# Nanobody variants against a PIN domain-containing protein

Target, a PIN domain-containing protein from Algoriphagus: MASSYFLDSDVILDFLLKRLPFNIGAKQIFQLSFNHRVKIFVSSLAITNVHYICTKAVGKEESLLLLEELADLVKILSVGEKEIFSAMKSGFPDFEDAIQHFTALQDSQIEGIITRNTADFRKSKLPIYSPESFLALFK

Starting nanobody, numbered sequentially along its chain: QVQLVESGGGLVQAGGSLRLSCAASGIIDRIGVMAWYRQDPGKQRALVARIRRNGSTYYDDSVKGRFTISRDNAKNTVHLQMNSLKPEDTAVYYCNALDYLDLEYYWGQGTQVTVSS

The predicted pose of the binder on its target:
Amino acid sequence: MASSYFLDSDVILDFLLKRLPFNIGAKQIFQLSFNHRVKIFVSSLAITNVHYICTKAVGKEESLLLLEELADLVKILSVGEKEIFSAMKSGFPDFEDAIQHFTALQDSQIEGIITRNTADFRKSKLPIYSPESFLALFK
Amino acid sequence: QVQLVESGGGLVQAGGSLRLSCAASGIIDRIGVMAWYRQDPGKQRALVARIRRNGSTYYDDSVKGRFTISRDNAKNTVHLQMNSLKPEDTAVYYCNALDYLDLEYYWGQGTQVTVSS
Repeated sequence: MASSYFLDSDVILDFLLKRLPFNIGAKQIFQLSFNHRVKIFVSSLAITNVHYICTKAVGKEESLLLLEELADLVKILSVGEKEIFSAMKSGFPDFEDAIQHFTALQDSQIEGIITRNTADFRKSKLPIYSPESFLALFK
Repeated sequence: QVQLVESGGGLVQAGGSLRLSCAASGIIDRIGVMAWYRQDPGKQRALVARIRRNGSTYYDDSVKGRFTISRDNAKNTVHLQMNSLKPEDTAVYYCNALDYLDLEYYWGQGTQVTVSS
């Protein structure tokens, strides 16, 4: 059975916008998903943030096309009232990262969070991986 | 990488039909959206039709109702059925595909379609 991980929006952007040098690891993570080696979960909040930034970089039409292609590689988790209120009370340094953390907790199959900002998730109850440390699990 | 090879172009009288085909080869298991573009002399390539892996389609207004794009994901081929052809459809038609893991667009060599009055 493929293991499940939650992915932060910056790693999605690294992949879609080819942001060097980070896109190399991001591509490898999505290649694992494509090959059914892992299941990748993202939040609905991350999707909206990714759309906003991608639209500025490549325009609306291309941004939506890239998101449609991404949807084949990920499972989207809804951000609801419970995640928002939990984030408000959490003491995380960054409110958006708190929302991501509580969204990841919705699904007990999720074994960790992949993010470039591991320090921002120091309060997380899930294991936190950089892209590099995550990929090391598959070497 | 991905190589695209078009076929099915040619000369046809107005009101006639042609079917364009495009076969992908190389690293083909990660082809996302595929499309047909056309180019008039002296102009830039313009999108004619686009199809995603899930079958969702888009058509330029000038070809809606006359052209149908389809794809066979198992063979990584895309087709353009062109009906009710008009002289203004005369162009070089190019196959286009996205490799969605490299996020690179690939182009075929083009095939000439000529519609005579």

All structures and outcomes here are computed predictions, not laboratory measurements.

## 1. G32W/R50G/E104Y

The G32W/R50G/E104Y variant's predicted engagement with the target fades sharply. In the starting binder, G32 in CDR1 grazes target E69, R50 in CDR2 rests on target L65, and E104 in CDR3 forms a salt bridge with target K18. The variant cannot be placed reliably, so crowding by tryptophan, lost packing and the missing charge are only possible causes. The starting design remains the running best.

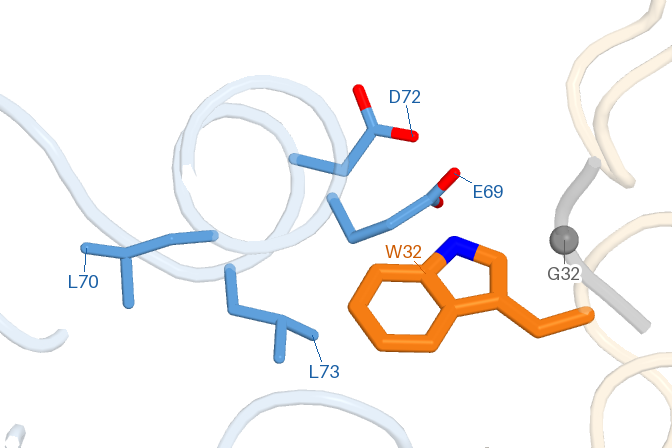
G32W near target E69, L70, D72 and L73, with the old side chain gray, the new one orange and target residues blue. Dashes in these pictures mark polar contacts in a single prediction; only those that persist from model to model count as bonds in the text.

## 2. R50N/Y100N/D102E

The R50N/Y100N/D102E variant is predicted to bind the target far worse and is dropped. Beforehand, binder R50 touches target L65, while in CDR3, Y100 lies against target F34 and L73 and D102 pairs with target K27. No dependable pose emerges afterward. Small, polar asparagines plausibly cover these hydrophobic residues poorly.

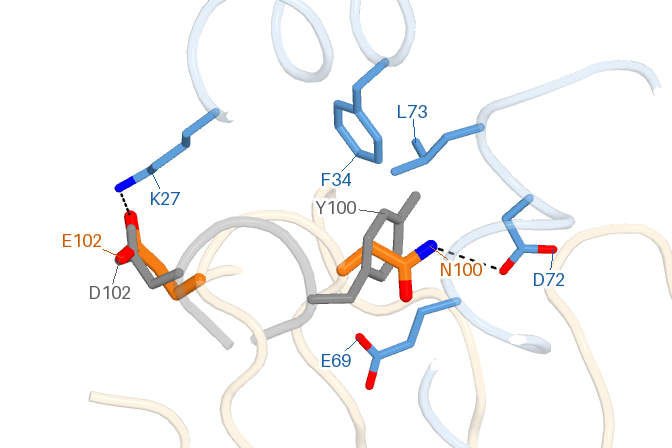
Y100N and D102E near target K27, F34 and L73.

## 3. L101I

With L101I, binding is expected to increase relative to the running best. In CDR3, leucine touches target Q31 and F34, whereas isoleucine keeps F34 and trades Q31 for K27 and L73. Branching closer to the backbone may fit this surface better. Binder R30 also stops sitting close to target K27, possibly easing repulsion between positive charges. L101I is carried forward.

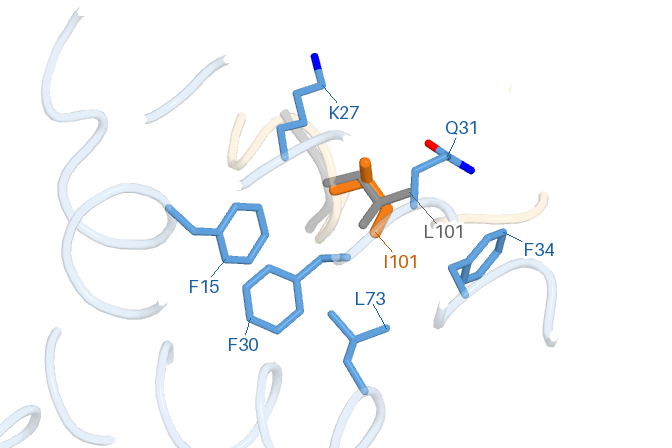
L101I among target K27, Q31, F34 and L73.

## 4. R30Y/G32A/D102E

For this binder, R30Y/G32A/D102E is predicted to help binding, and it becomes the running best. In CDR1, Y30 keeps arginine's contact with target F34 but loses its hydrogen bond to Q31, and the added methyl of binder A32 firms up contact with target E69. Binder D102 had been only brushing target K27, and the longer glutamate forms a salt bridge with it.

Binder Y100 also leaves target F34 for F15 and L16 and hydrogen-bonds to the L66 backbone. This reseating may contribute, but no single change can be credited.

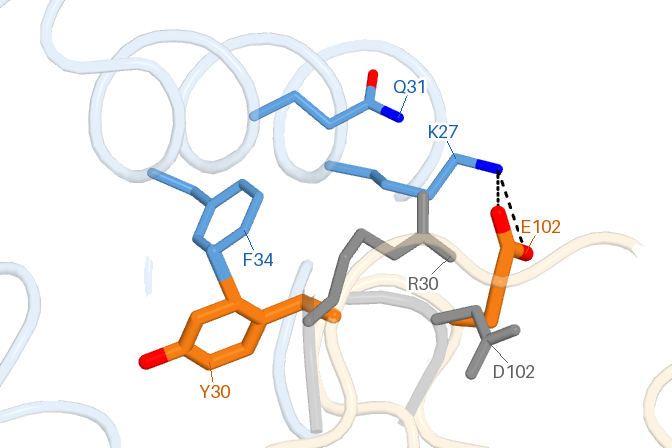
D102E and R30Y with target K27, Q31 and F34.

## 5. R53K

In this model, R53K appears to leave the binder much worse at binding the target, so it is not kept. R53 in CDR2 has no persistent contact with the target, and the lysine variant has no reliable placement. The contacts do not explain this loss.

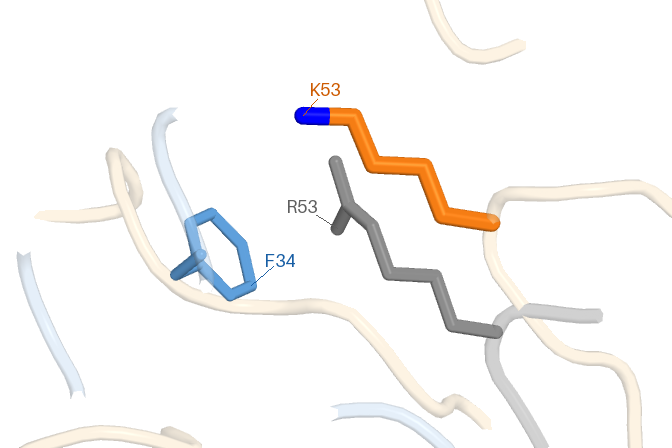
R53K with target F34.

## 6. I28T/D29E/Y100F

The I28T/D29E/Y100F variant's modelled engagement with the target intensifies, making it the running best. Binder F100 keeps tyrosine's contacts with target F15, L16, L66, E69, L70 and L73, while giving up hydrogen bonds to the L66 and L70 backbones. A ring without a hydroxyl may suit this largely hydrophobic pocket. In CDR1, position 28 stays off the target and position 29 still skims target Q31 and F34, though either change could act indirectly.

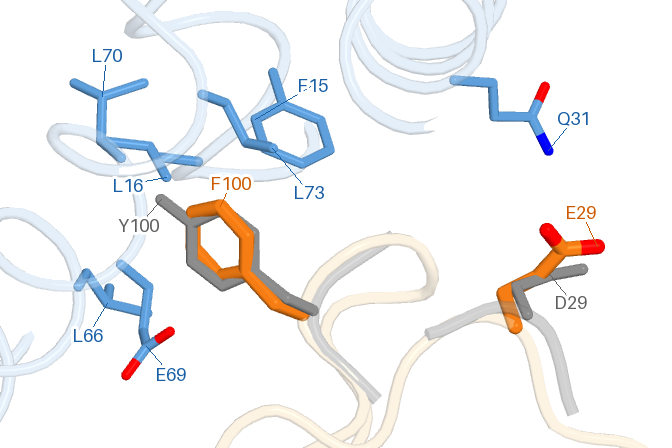
Y100F and D29E with target F15, L16, Q31, L66, L70 and L73.

## 7. Y30H/A32Y/V33N

The Y30H/A32Y/V33N variant is computed to bind the target worse and is set aside. Binder H30 still meets target F34, and the bulky Y32 extends beyond target E69 to F34 and L73. Binder N33 exchanges valine's packing against target L65 and E69 for a hydrogen bond to E69. The new contacts may not repay the loss of nonpolar cover on L65.

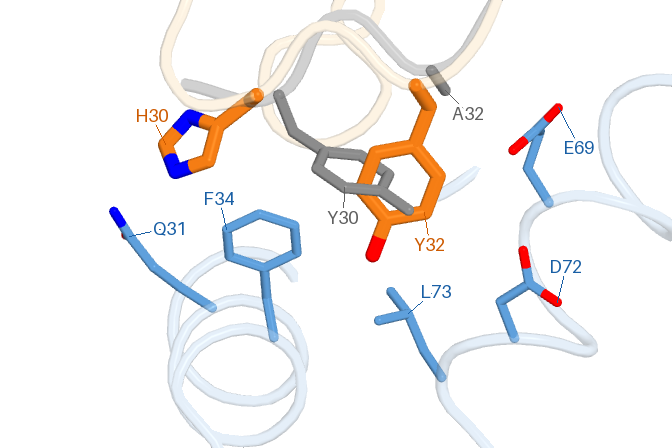
A32Y and Y30H near target F34, E69 and L73.

## 8. R52N/F100G/E102K

With R52N/F100G/E102K, binding is expected to fall far below that of the running best, which stays. Binder R52 in CDR2 had formed salt bridges with target E69 and D72 and a hydrogen bond to the E68 backbone. The variant's pose is uncertain, but each change could hurt: asparagine removes the charge, glycine removes the pocket-filling ring, and lysine puts a positive charge where target K27 had an acidic partner.

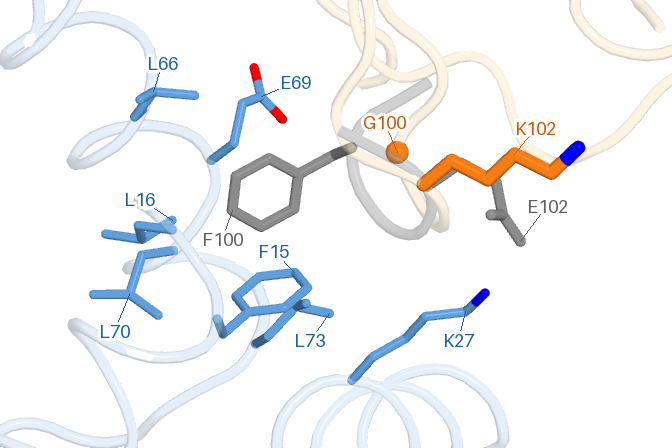
F100G and E102K, laid onto the earlier design's pose, with target F15, L16, K27, L66 and L73.

## 9. R50D/L98P/Y105K

For this binder, R50D/L98P/Y105K is predicted to hinder binding severely and is discarded. In the running best, R50 leans on target L65, and in CDR3, L98 grazes target L65 and L66 while Y105 packs against and hydrogen-bonds to target E62. The variant yields no trustworthy complex. Proline may distort CDR3, and aspartate may be repelled by this acidic helix of the target.

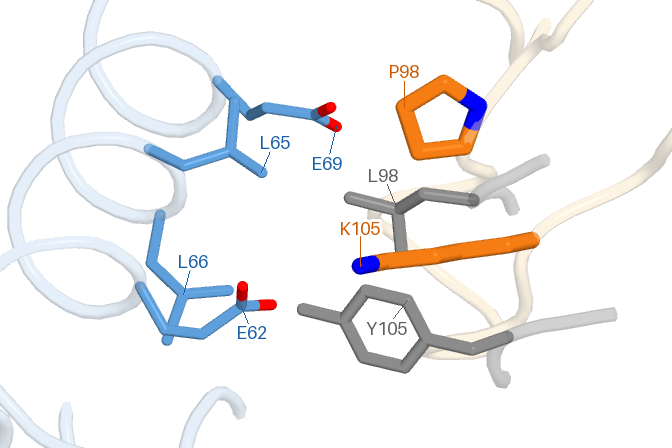
Y105K and L98P beside target E62, L65, L66 and E69.

## 10. R50V/F100I/L103Q

In this model, R50V/F100I/L103Q appears to leave the binder far worse at binding, and the running best stands. Binder V50 no longer reaches target L65. Binder I100 touches target F34, E69 and L73 but loses F15, L16, L66 and L70, suggesting that it cannot fill the pocket as a ring does. In CDR3, Q103 keeps leucine's contacts with target F15, L16 and K18 and adds a hydrogen bond to the F15 backbone, making it a less obvious cause.

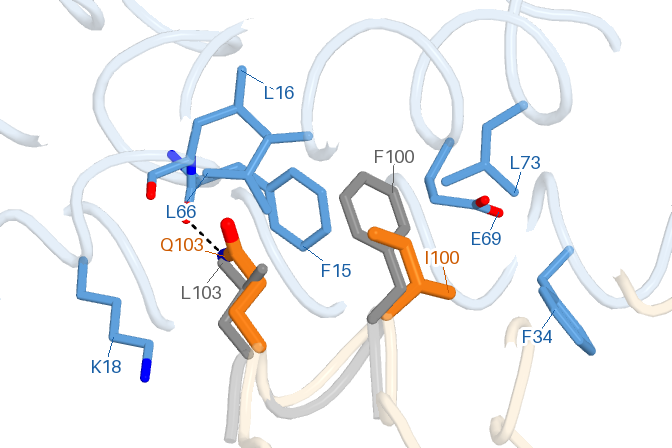
F100I and L103Q with target F15, L16, K18, F34 and L73.

## 11. S56T

The S56T variant's predicted engagement with the target remains about steady. Neither serine nor threonine at this CDR2 position makes lasting contact, so the extra methyl presumably has nothing to pack against. The running best keeps S56.

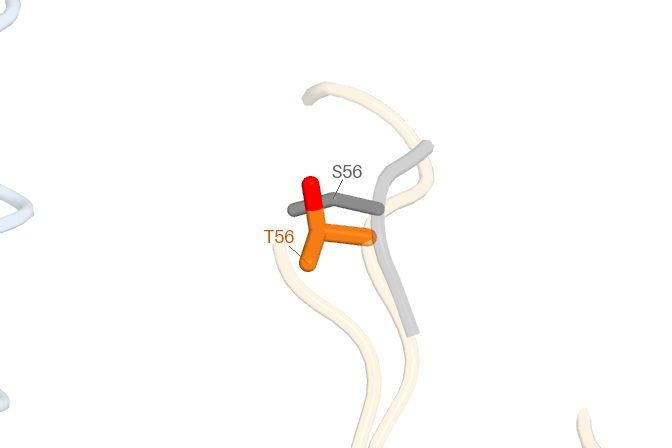
S56T, with no target residue close enough to draw.

## 12. Y30F/V33E/L98D

The Y30F/V33E/L98D variant is predicted to bind the target much worse and is dropped. Binder Y30 had rested on target F34, binder V33 on target L65 and E69, and binder L98 lightly on target L65 and L66. The new pose is unresolved. Y30F is chemically mild, so placing acids beside the target's leucines and E69 seems the likelier problem.

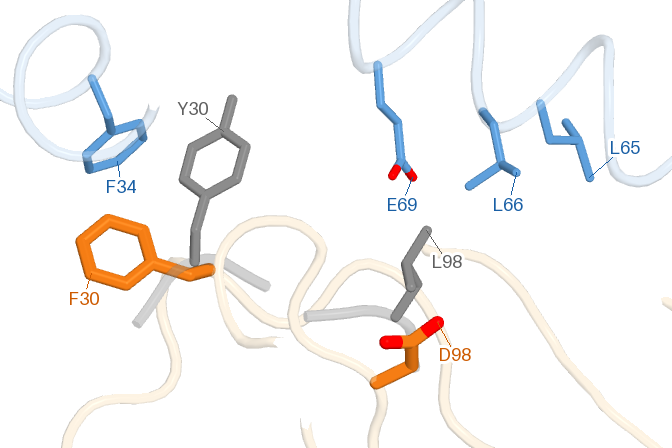
Y30F and L98D near target F34, L65, L66 and E69.

## 13. R50Y/I101Q/E104Q

With R50Y/I101Q/E104Q, binding is expected to decrease greatly relative to the running best, which is retained. There, binder R50 contacts target L65, binder I101 lies against target K27, F30 and Q31, and binder E104 pairs with target K18. The variant cannot be positioned with confidence. The glutamines may cost nonpolar packing and a salt bridge, and tyrosine may fit poorly in place of a flexible arginine.

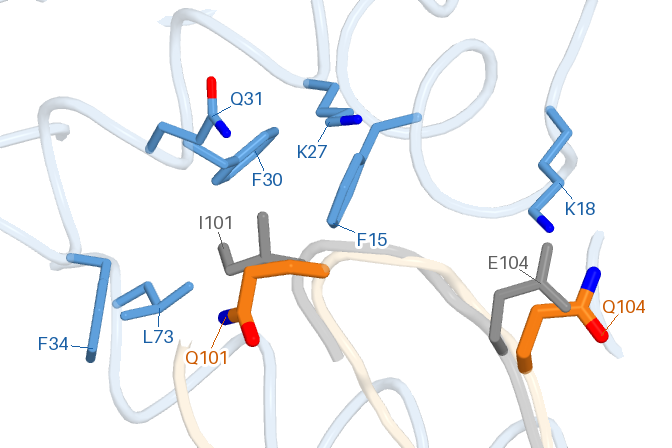
I101Q and E104Q, laid onto the earlier design's pose, with target K18, K27, F30 and Q31.

## 14. V33I/R53K/T57I/Y105W

For this binder, V33I/R53K/T57I/Y105W is predicted to help binding, and all four changes are carried forward. Binder W105 preserves tyrosine's packing and hydrogen bond with target E62, and its larger ring also reaches L65. Binder I33 keeps valine's contacts with target L65 and E69. Fuller cover of L65 is a plausible benefit, although no variant isolates it.

In CDR2, positions 53 and 57 make no sustained contact before or after. R53K was strongly unfavorable alone, so its effect may depend on the surrounding sequence.

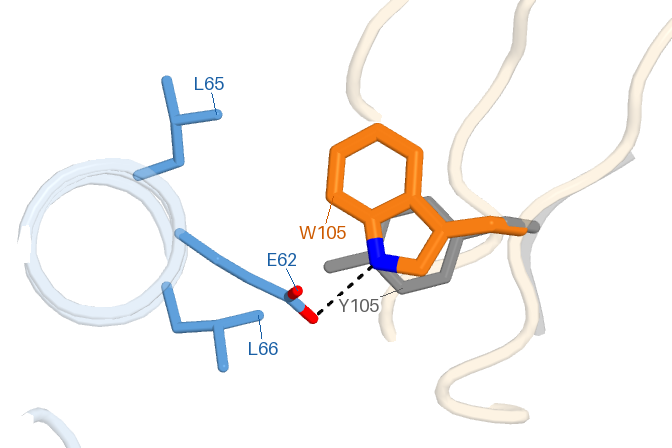
Y105W beside target E62, L65 and L66.

## 15. R50K/L98M/F100Y

In this model, R50K/L98M/F100Y appears to leave the binder much worse at binding, and it is not kept. Binder K50 pairs with target E68, giving up arginine's salt bridge to E61 and packing on L65. Binder M98 meets target E69, while binder A32 and I33 lose their packing. Binder Y100 leaves target F15, L16, L66 and L70, gaining contact with F34 and a hydrogen bond to D72. Tyrosine occupied the pocket in variant 4, so its hydroxyl alone is unlikely to explain this shift.

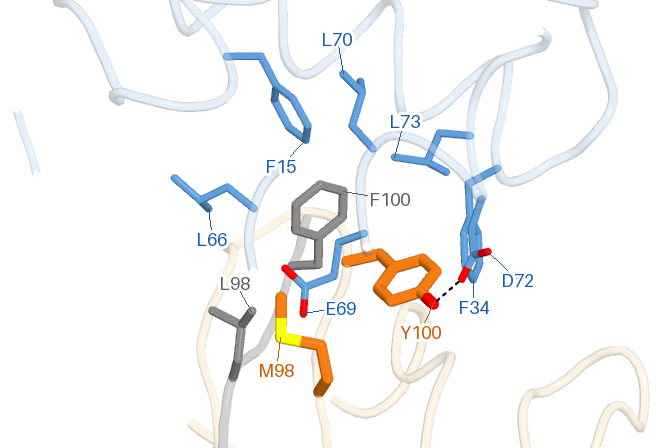
F100Y and L98M with target F15, F34, L66, E69 and D72.

## 16. I33E

The I33E variant's modelled engagement with the target fades steeply, and the running best keeps I33. Isoleucine lies against target L65 and E69, whereas glutamate loses that packing and brings a negative charge close to E69. Repulsion probably unsettles the neighbors too: binder A32 and R50 lose their packing, and binder W105 loses its hydrogen bond to target E62.

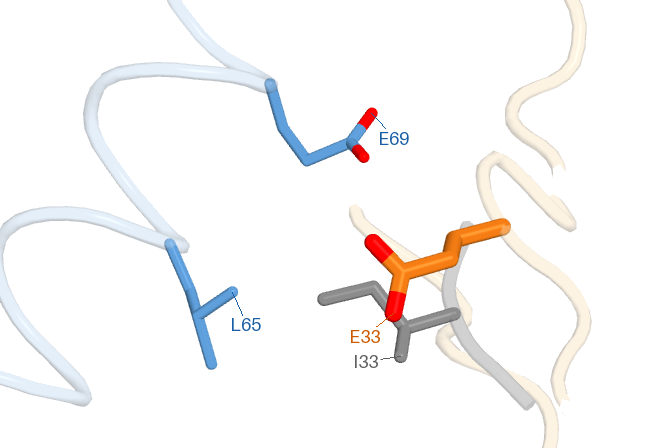
I33E beside target L65 and E69.

## Overall best design

Variant 14 is the overall best and is predicted to bind far better than the start, with a confidently modelled interface. It carries I28T/D29E/R30Y/G32A/V33I/R53K/T57I/Y100F/L101I/D102E/Y105W.

Final sequence: QVQLVESGGGLVQAGGSLRLSCAASGITEYIAIMAWYRQDPGKQRALVARIRKNGSIYYDDSVKGRFTISRDNAKNTVHLQMNSLKPEDTAVYYCNALDFIELEWYWGQGTQVTVSS

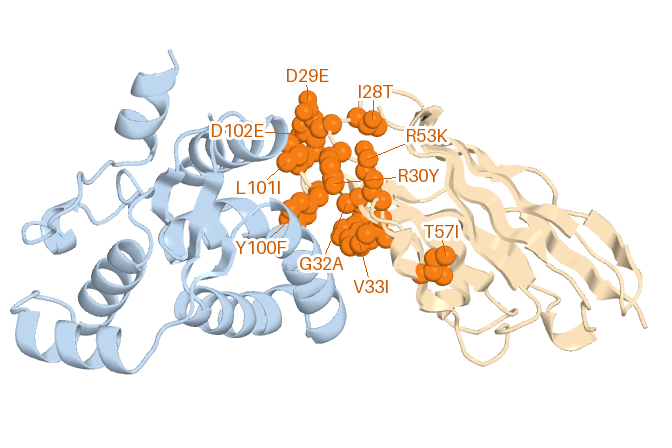
The final complex, with the target pale blue, the binder pale orange and side chains that differ from the start as orange spheres.

## What this target wants from a binder

The predictions favor a CDR3 with a hydrophobic center: phenylalanine at 100 in the pocket lined by target F15, L16, L66, L70 and L73, isoleucine at 101, and leucine retained at 103. Around it, the best design has alanine at 32 against target E69, a branched nonpolar residue at 33 against L65, and aromatics at 30 and 105 against target F34 and E62 respectively.

Complementary charges frame this packing. Binder E102 and E104 meet target K27 and K18, and binder R50 and R52 meet target E61, E69 and D72.

The clearest thing to avoid is an acid at binder position 33. The predictions also disfavor every variant that replaces R50, removes the ring at 100, or drops the negative charge at 102 or 104, although those changes always came with others.